# A nanobody against a CdiI immunity protein domain

The target was a CdiI immunity protein domain-containing protein from Micromonosporaceae, and the sequence used may be just one domain of it.

Target sequence: MTNSTEFEEAFTDFVRSTGRWRDCGPESLTRRWADFVDECVRGYDRDGGDYFNDLTARDALEKALRNPGLAGFDEMRSLAAAVAMADEEFKAELRPNAFLNFPESEWWVRGIVRRAGPRLAEYLRRNFNIEIDAI

The binder was a nanobody (VHH), numbered here sequentially along its chain, as is the target.

Starting nanobody: DVQLVESGGGLVQPGGSLRLSCAASGDISYILAMGWYRQAPGKQRELVATINIAGSTKYADSVKGRFTISRDNAKNTVYLQMNSLRPEDTAVYYCNALRIVRGGRERDYWGQGTLVTVSS

This is the structural model for those sequences.
Amino acid sequence: MTNSTEFEEAFTDFVRSTGRWRDCGPESLTRRWADFVDECVRGYDRDGGDYFNDLTARDALEKALRNPGLAGFDEMRSLAAAVAMADEEFKAELRPNAFLNFPESEWWVRGIVRRAGPRLAEYLRRNFNIEIDAI
Amino acid sequence: DVQLVESGGGLVQPGGSLRLSCAASGDISYILAMGWYRQAPGKQRELVATINIAGSTKYADSVKGRFTISRDNAKNTVYLQMNSLRPEDTAVYYCNALRIVRGGRERDYWGQGTLVTVSS
């Protein structure tokens, strides 16, 4: 049985090596993504810069999920399941393929939420000529 | 960090054409827009053209119909095709990239510039 401290250290070290400096542990990073998704379900109420910055948590999770050096830890299965649940909730909020500059594999940044608070809605209209439901 | 390298400037006669290129390298994740600005001697730097991740473009009124911005995503390179050039287009042309960085802040990155001279 793998020691949970060993997994936490290996995961955290890997995520930091990718350039991320906060919420680099398996629980904190997964919670960061789930919390962002919950915020989007309720109506994301921050600015466009914050929105794109928040998506970087999912970038970090993707790199960790694809890292063969972490695949041997049983804890990665529970993490993958938690991420998959949040992903399903987020996908339900998305208009897919808003930003074709991103590859299809990066579906979280390639799509855009269908509705959000006024700051993100205005940011999208102003910067990308994209209309979403303001709430 | 992001590095932007421009090329394609030079001397051209009025009515001629040039194609500027700008290659982005380094930490290019979350570059949301790229574009071209220009600065003539004694003047402020002004927008020429931009293209964003949604494919939307904007142009200065003075260049509409003559200049076309495009992007090659595979090469992380933006181009400015400049046709029907006029002496008034003489300037140093700067590539710009707008990136989201730590803390959700927007940061502009600039190239060193490439000189375009339109003269008889």

The site on the target combined helical residues, including Phe52, Asp59, Tyr123 and Phe128, with loop residues such as Trp21 and the stretch from Ala98 to Phe102. Every structure and binding outcome below was predicted, and none was measured. Each variant was built on and compared with the template, the leading design at that point.

## The three CDRs at the target's aromatic surface

Glutamine in place of the binder's Tyr30 greatly reduced predicted binding. This CDR1 tyrosine had rested against the target's Phe52, Thr56, Asp59 and Val109 and hydrogen-bonded to Asp59. The variant could not be placed reliably on the target. Glutamine can donate a hydrogen bond too, but it probably could not replace the ring's broad contact surface.

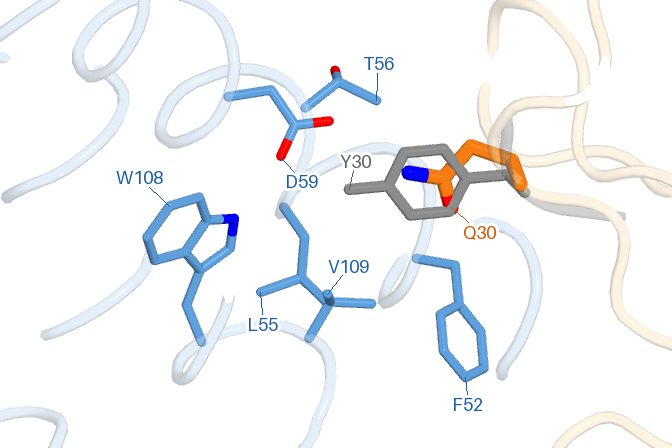
Glutamine (orange) in place of Tyr30 (gray), laid onto the template's pose, with target residues in blue, including Phe52, Thr56, Asp59 and Val109. Each close-up shows one of several predicted models, with close polar atoms joined by dashes; some don't hold up in repeat predictions, and the text doesn't count them.

In CDR2, proline in place of Ala54 was strongly disfavored by the calculation. The alanine had nestled against the target's Phe99 and Phe128, whereas the variant had no dependable binding mode. Proline restricts the backbone and removes an amide hydrogen, either of which may have disturbed a close-fitting loop.

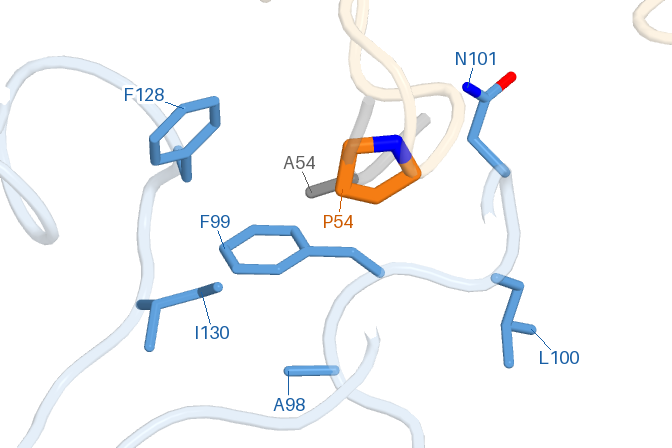
Proline in place of Ala54, overlaid on the template's pose near the target's Phe99 and Phe128.

Lysine in place of Glu106, in CDR3, made a much poorer predicted binder. The glutamate had hydrogen-bonded to the target's Tyr123, and without it the nanobody's position became uncertain. A carboxylate is a good acceptor for a tyrosine hydroxyl, a role that lysine's positively charged amine cannot fill.

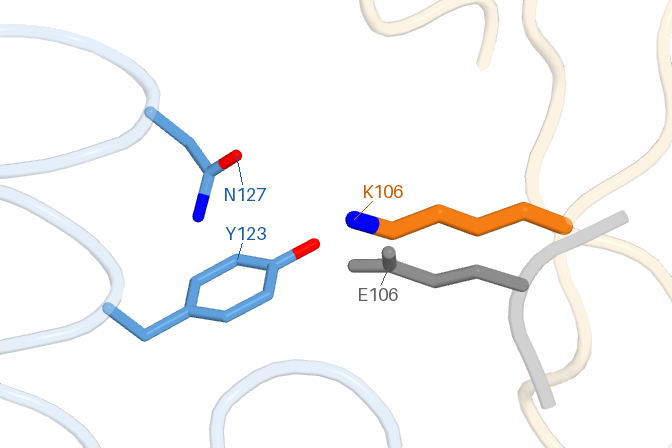
Lysine in place of Glu106, with the target's Tyr123 and Asn127.

Tyrosine in place of the binder's Leu32 was predicted to destabilize the complex severely. This CDR1 leucine had touched the target's Phe52 and Phe128, and no trustworthy complex emerged for the variant. Aromatic neighbors do not guarantee room for another ring, and the space may have suited leucine's branched shape specifically.

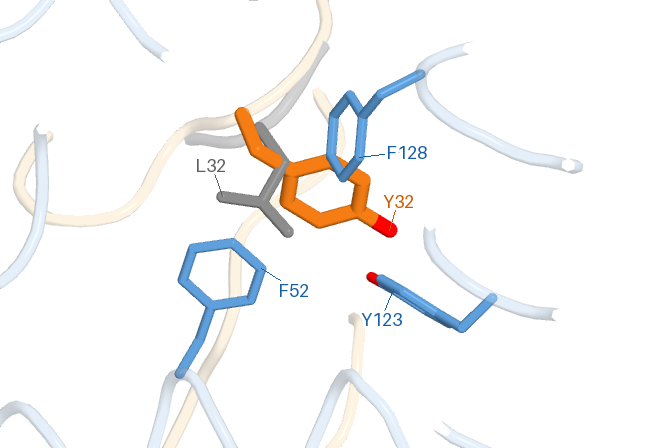
Tyrosine in place of Leu32, superimposed on the template's pose beside the target's Phe52, Tyr123 and Phe128.

With phenylalanine in place of the binder's Glu106, predicted binding was sharply reduced. The model again failed to settle on an orientation. Like lysine, phenylalanine cannot accept the hydrogen bond from the target's Tyr123 as glutamate did, which suggested that this polar pairing mattered more than added hydrophobic surface.

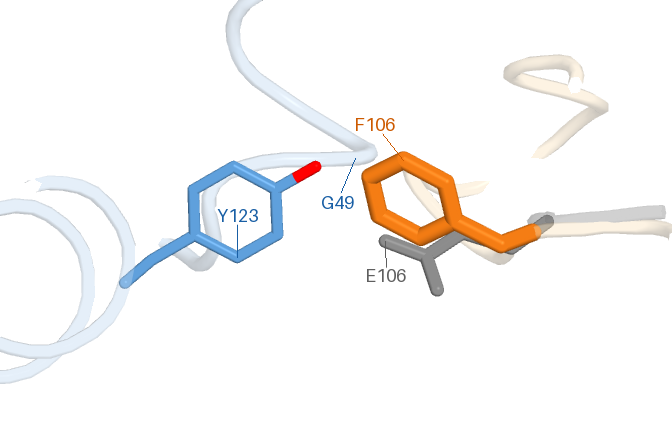
Phenylalanine in place of Glu106, laid onto the template's pose with the target's Gly49 and Tyr123.

A variant combining phenylalanine in place of Leu32 with proline in place of Gly103 was heavily disfavored by the calculation. Leucine had lain against the target's Phe52 and Phe128, while the CDR3 glycine only grazed its Asp50 and Asn53. The variant's placement was unreliable. Crowding by the ring or stiffening of CDR3 could have been responsible, and the pairing left the two inseparable.

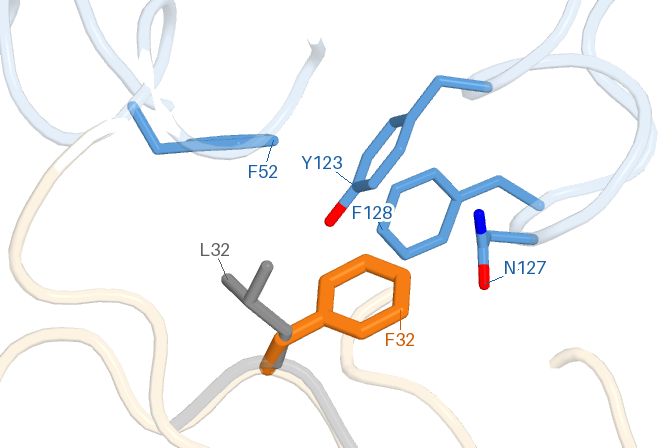
Phenylalanine in place of Leu32, overlaid on the template's pose near the target's Phe52, Tyr123 and Phe128.

Threonine in place of Leu32, together with phenylalanine in place of Ser56, also gave a far poorer predicted binder. No convincing arrangement was found. Threonine offered less nonpolar surface to the target's Phe52 and Phe128, and phenylalanine lacked the hydroxyl with which the CDR2 serine had bonded to the target's Phe128 backbone. Either change might have accounted for the result.

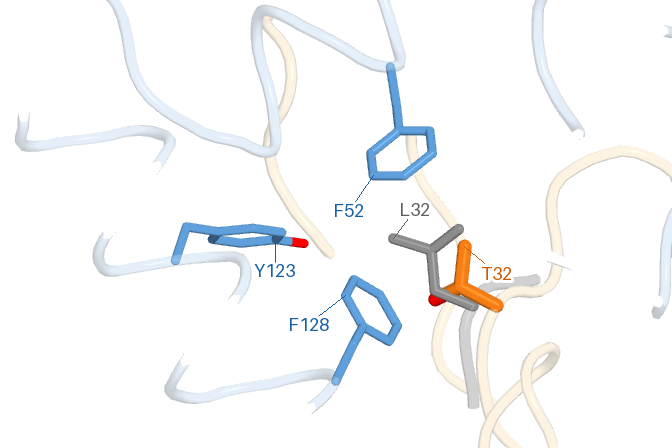
Threonine in place of Leu32, superimposed on the template's pose with the target's Phe52, Tyr123 and Phe128.

## CDR2 beside the target's Phe128

Histidine in place of the binder's Asn52 reduced predicted binding substantially. The asparagine had hydrogen-bonded to the backbone of the target's Asn127 while leaning on its Phe128. The variant's docking was uncertain. Histidine can form hydrogen bonds, but its larger ring probably could not match the geometry of a compact amide.

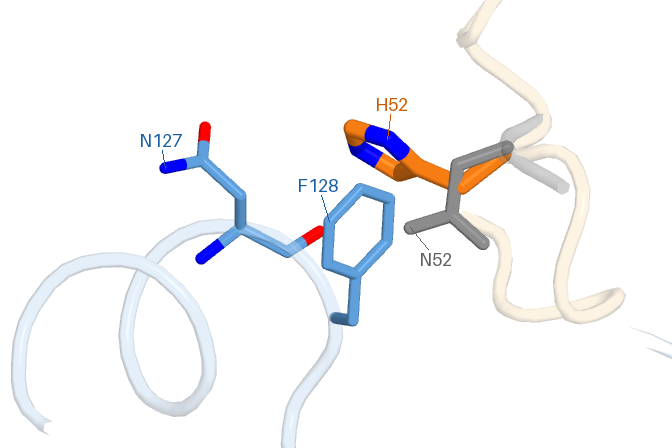
Histidine in place of Asn52, laid onto the template's pose by the target's Asn127 and Phe128.

Asparagine in place of the binder's Ser56 improved predicted binding. Serine's hydrogen bond to the target's Phe128 backbone gave way to asparagine resting against that same residue. The somewhat larger side chain may have fitted this surface better, though the contacts alone did not explain why the trade paid off. This variant became the template.

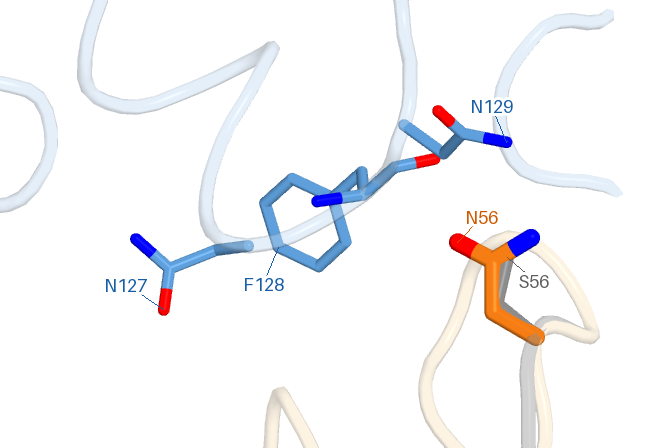
Asparagine in place of Ser56, with the target's Asn127, Phe128 and Asn129.

Leucine in place of the binder's Asn52 was predicted to be highly destabilizing, and left no well-defined complex. Leucine is close to asparagine in size and could in principle lie against the target's Phe128, but its side chain cannot bond to the Asn127 backbone. Together with the histidine result, this suggested that the position needed both the right shape and the right polarity.

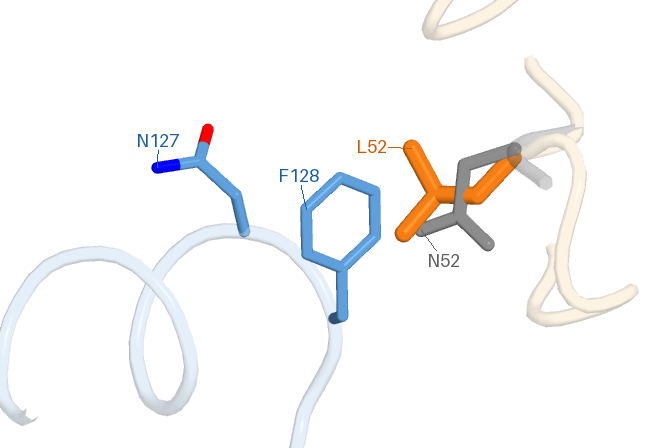
Leucine in place of Asn52, overlaid on the template's pose beside the target's Asn127 and Phe128.

Pairing asparagine in place of Ala54 with methionine in place of Asn56 produced a much poorer predicted binder. The binder's new Asn54 kept alanine's contacts with the target's Phe99 and Phe128 and added a hydrogen bond to the Phe128 backbone. Its Met56 still touched the target's Phe128 and also reached Asn129. These added contacts did not explain the decline, which could not be assigned to either substitution.

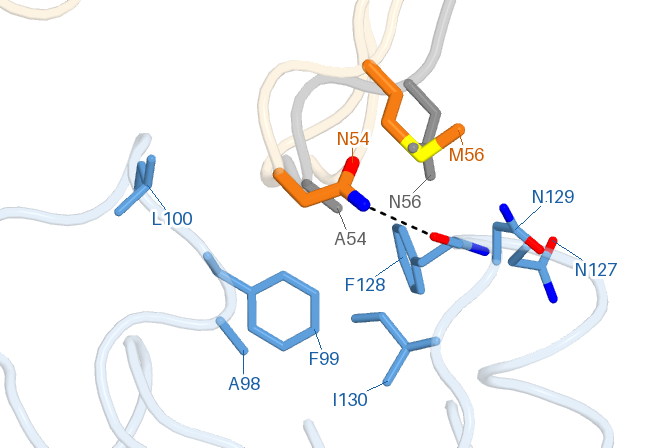
Asparagine in place of Ala54 and methionine in place of Asn56, with target residues including Phe99, Phe128 and Asn129.

## The CDR3 and CDR1 contacts

Leucine in place of the binder's Arg102 was disfavored by the calculation, though less severely than the earlier setbacks. Both side chains at this CDR3 position lay against the target's Trp21. Arginine's flat, charged end can form a cation–π interaction with tryptophan, so leucine may have kept the contact while losing part of its value.

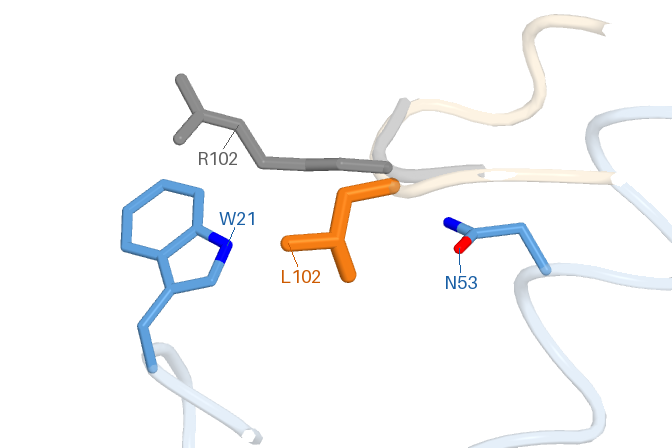
Leucine in place of Arg102, with the target's Trp21 and Asn53.

Predicted binding was greatly reduced by asparagine in place of the binder's Tyr30. In this template, the tyrosine spanned the target's Phe52, Leu55, Thr56, Asp59 and Val109 and still hydrogen-bonded to Asp59. As with glutamine, the variant could not be positioned with confidence. Both amides apparently lacked the size and reach to cover this patch.

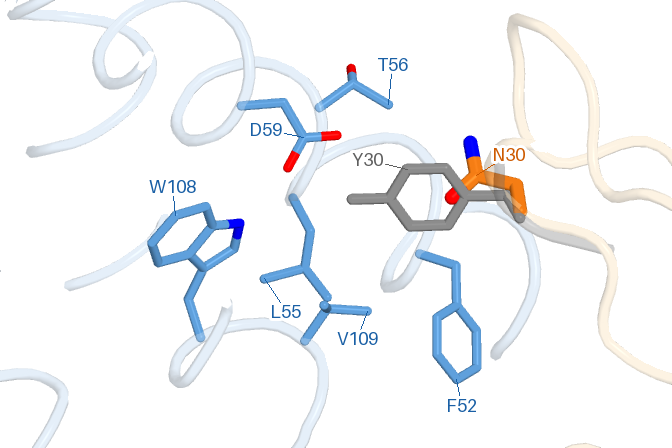
Asparagine in place of Tyr30, laid onto the template's pose among target residues including Phe52, Leu55, Asp59 and Val109.

## In and around the CDR2 contact

Glutamate in place of Asn52, combined with proline in place of Gly104, was predicted to destabilize the complex markedly. The binding mode became unclear. Glutamate lacks the side-chain donor that asparagine could offer the target's Asn127 backbone, while proline may have constrained CDR3 where glycine had brushed the target's Gly49, Asp50 and Asn53. Their separate effects remained unknown.

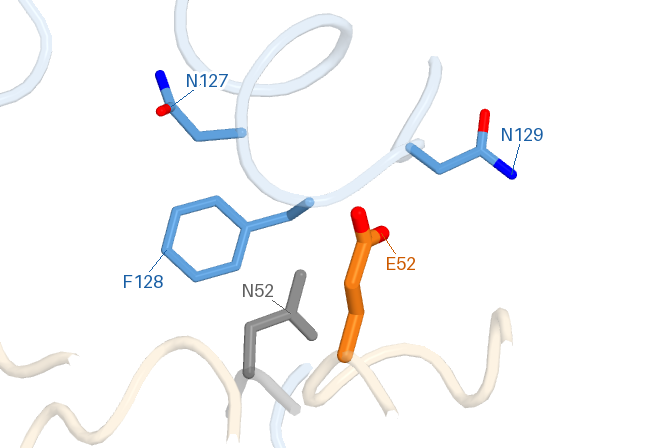
Glutamate in place of Asn52, with the target's Asn127, Phe128 and Asn129.

The calculation strongly disfavored phenylalanine in place of the binder's Asn52. The prospect of stacking with the target's Phe128 did not yield a credible complex. Phenylalanine is bulkier than asparagine and cannot make its bond to the target's Asn127 backbone, consistent with a need for a small amide here.

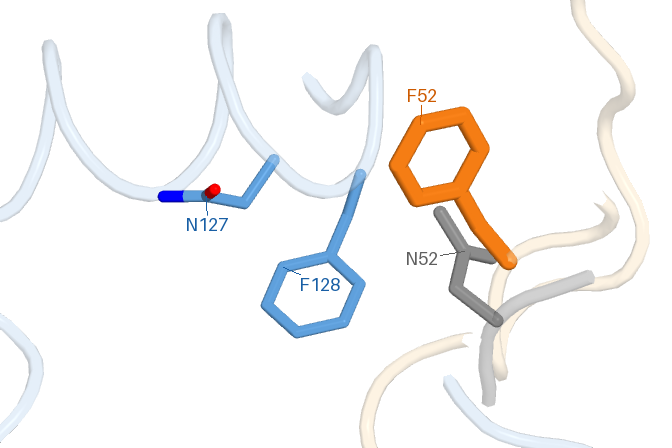
Phenylalanine in place of Asn52, with the target's Asn127 and Phe128.

Methionine in place of Ile53, with serine in place of Asn56, made a far poorer predicted binder. Methionine retained isoleucine's contacts with the target's Phe52, Phe99, Asn101, Phe102 and Phe128, and its backbone hydrogen-bonded to that of the target's Leu100. Serine regained its bond to the target's Phe128 backbone. Elsewhere, the binder's framework Asn73 bonded to the target's Leu100 backbone, but its Leu32 lost touch with the target's Phe52. Undoing the earlier gain at position 56 probably contributed, so methionine's own effect was unresolved.

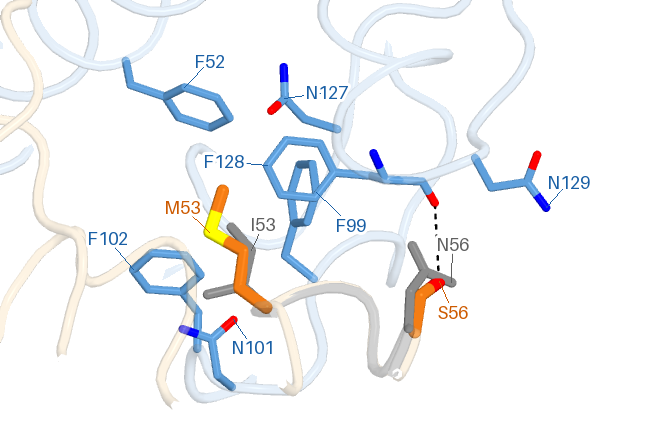
Methionine in place of Ile53 and serine in place of Asn56, with target residues including Phe52, Phe99, Phe102 and Phe128.

Threonine in place of Ile28 and valine in place of Gly55 together gave a better predicted binder. Position 28, in CDR1, had no persistent contact with the target before or after. In CDR2, glycine had likewise made none, and valine only skimmed the target's Leu100 and Asn101. However, the binder's nearby Ile53 gained backbone-to-backbone hydrogen bonds with both of those residues. Valine may have steadied the loop in a suitable shape, but neither substitution was tested alone. Both were carried forward.

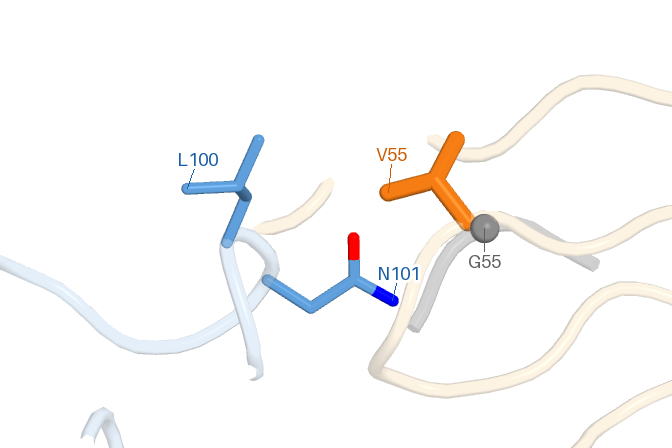
Valine in place of Gly55, with the target's Leu100 and Asn101.

## The whole interface

The best design overall carried Thr28, Val55 and Asn56. Its predicted binding was greatly improved over the starting nanobody's, and its interface was modelled with confidence. The target's Asn101 also formed a hydrogen bond with the backbone of the binder's Asn52 and touched its framework Arg71.

Final nanobody: DVQLVESGGGLVQPGGSLRLSCAASGDTSYILAMGWYRQAPGKQRELVATINIAVNTKYADSVKGRFTISRDNAKNTVYLQMNSLRPEDTAVYYCNALRIVRGGRERDYWGQGTLVTVSS

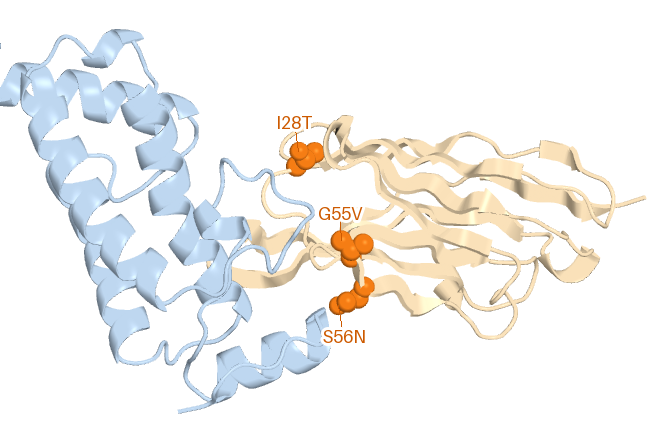
The final complex, with the target in pale blue, the binder in pale orange and side chains that differ from the start as orange spheres.

## What this target wants from a binder

In CDR1, the predictions favored a large aromatic side chain with a polar tip, Tyr30, to cover the target's Phe52 patch and bond to its Asp59. They favored a medium-sized aliphatic residue, Leu32, against the target's Phe52 and Phe128.

In CDR2, they favored the compact amide of Asn52 facing the target's Asn127 backbone, with hydrophobic Ile53 and small Ala54 against its phenylalanines. Asparagine was preferred to serine at binder position 56, while Val55 was favored only as tested, alongside Thr28. In CDR3, they favored Arg102 at the target's Trp21 and a hydrogen-bond acceptor, Glu106, at its Tyr123.

The binder substitutions to avoid, according to the calculations, were amides at position 30, tyrosine at 32, rings or leucine at 52, proline at 54, leucine at 102, and lysine or phenylalanine at 106. Prolines at 103 and 104 were suspect but never tested alone. Extra contacts did not reliably improve predicted binding, and the favored designs left the main anchoring side chains intact.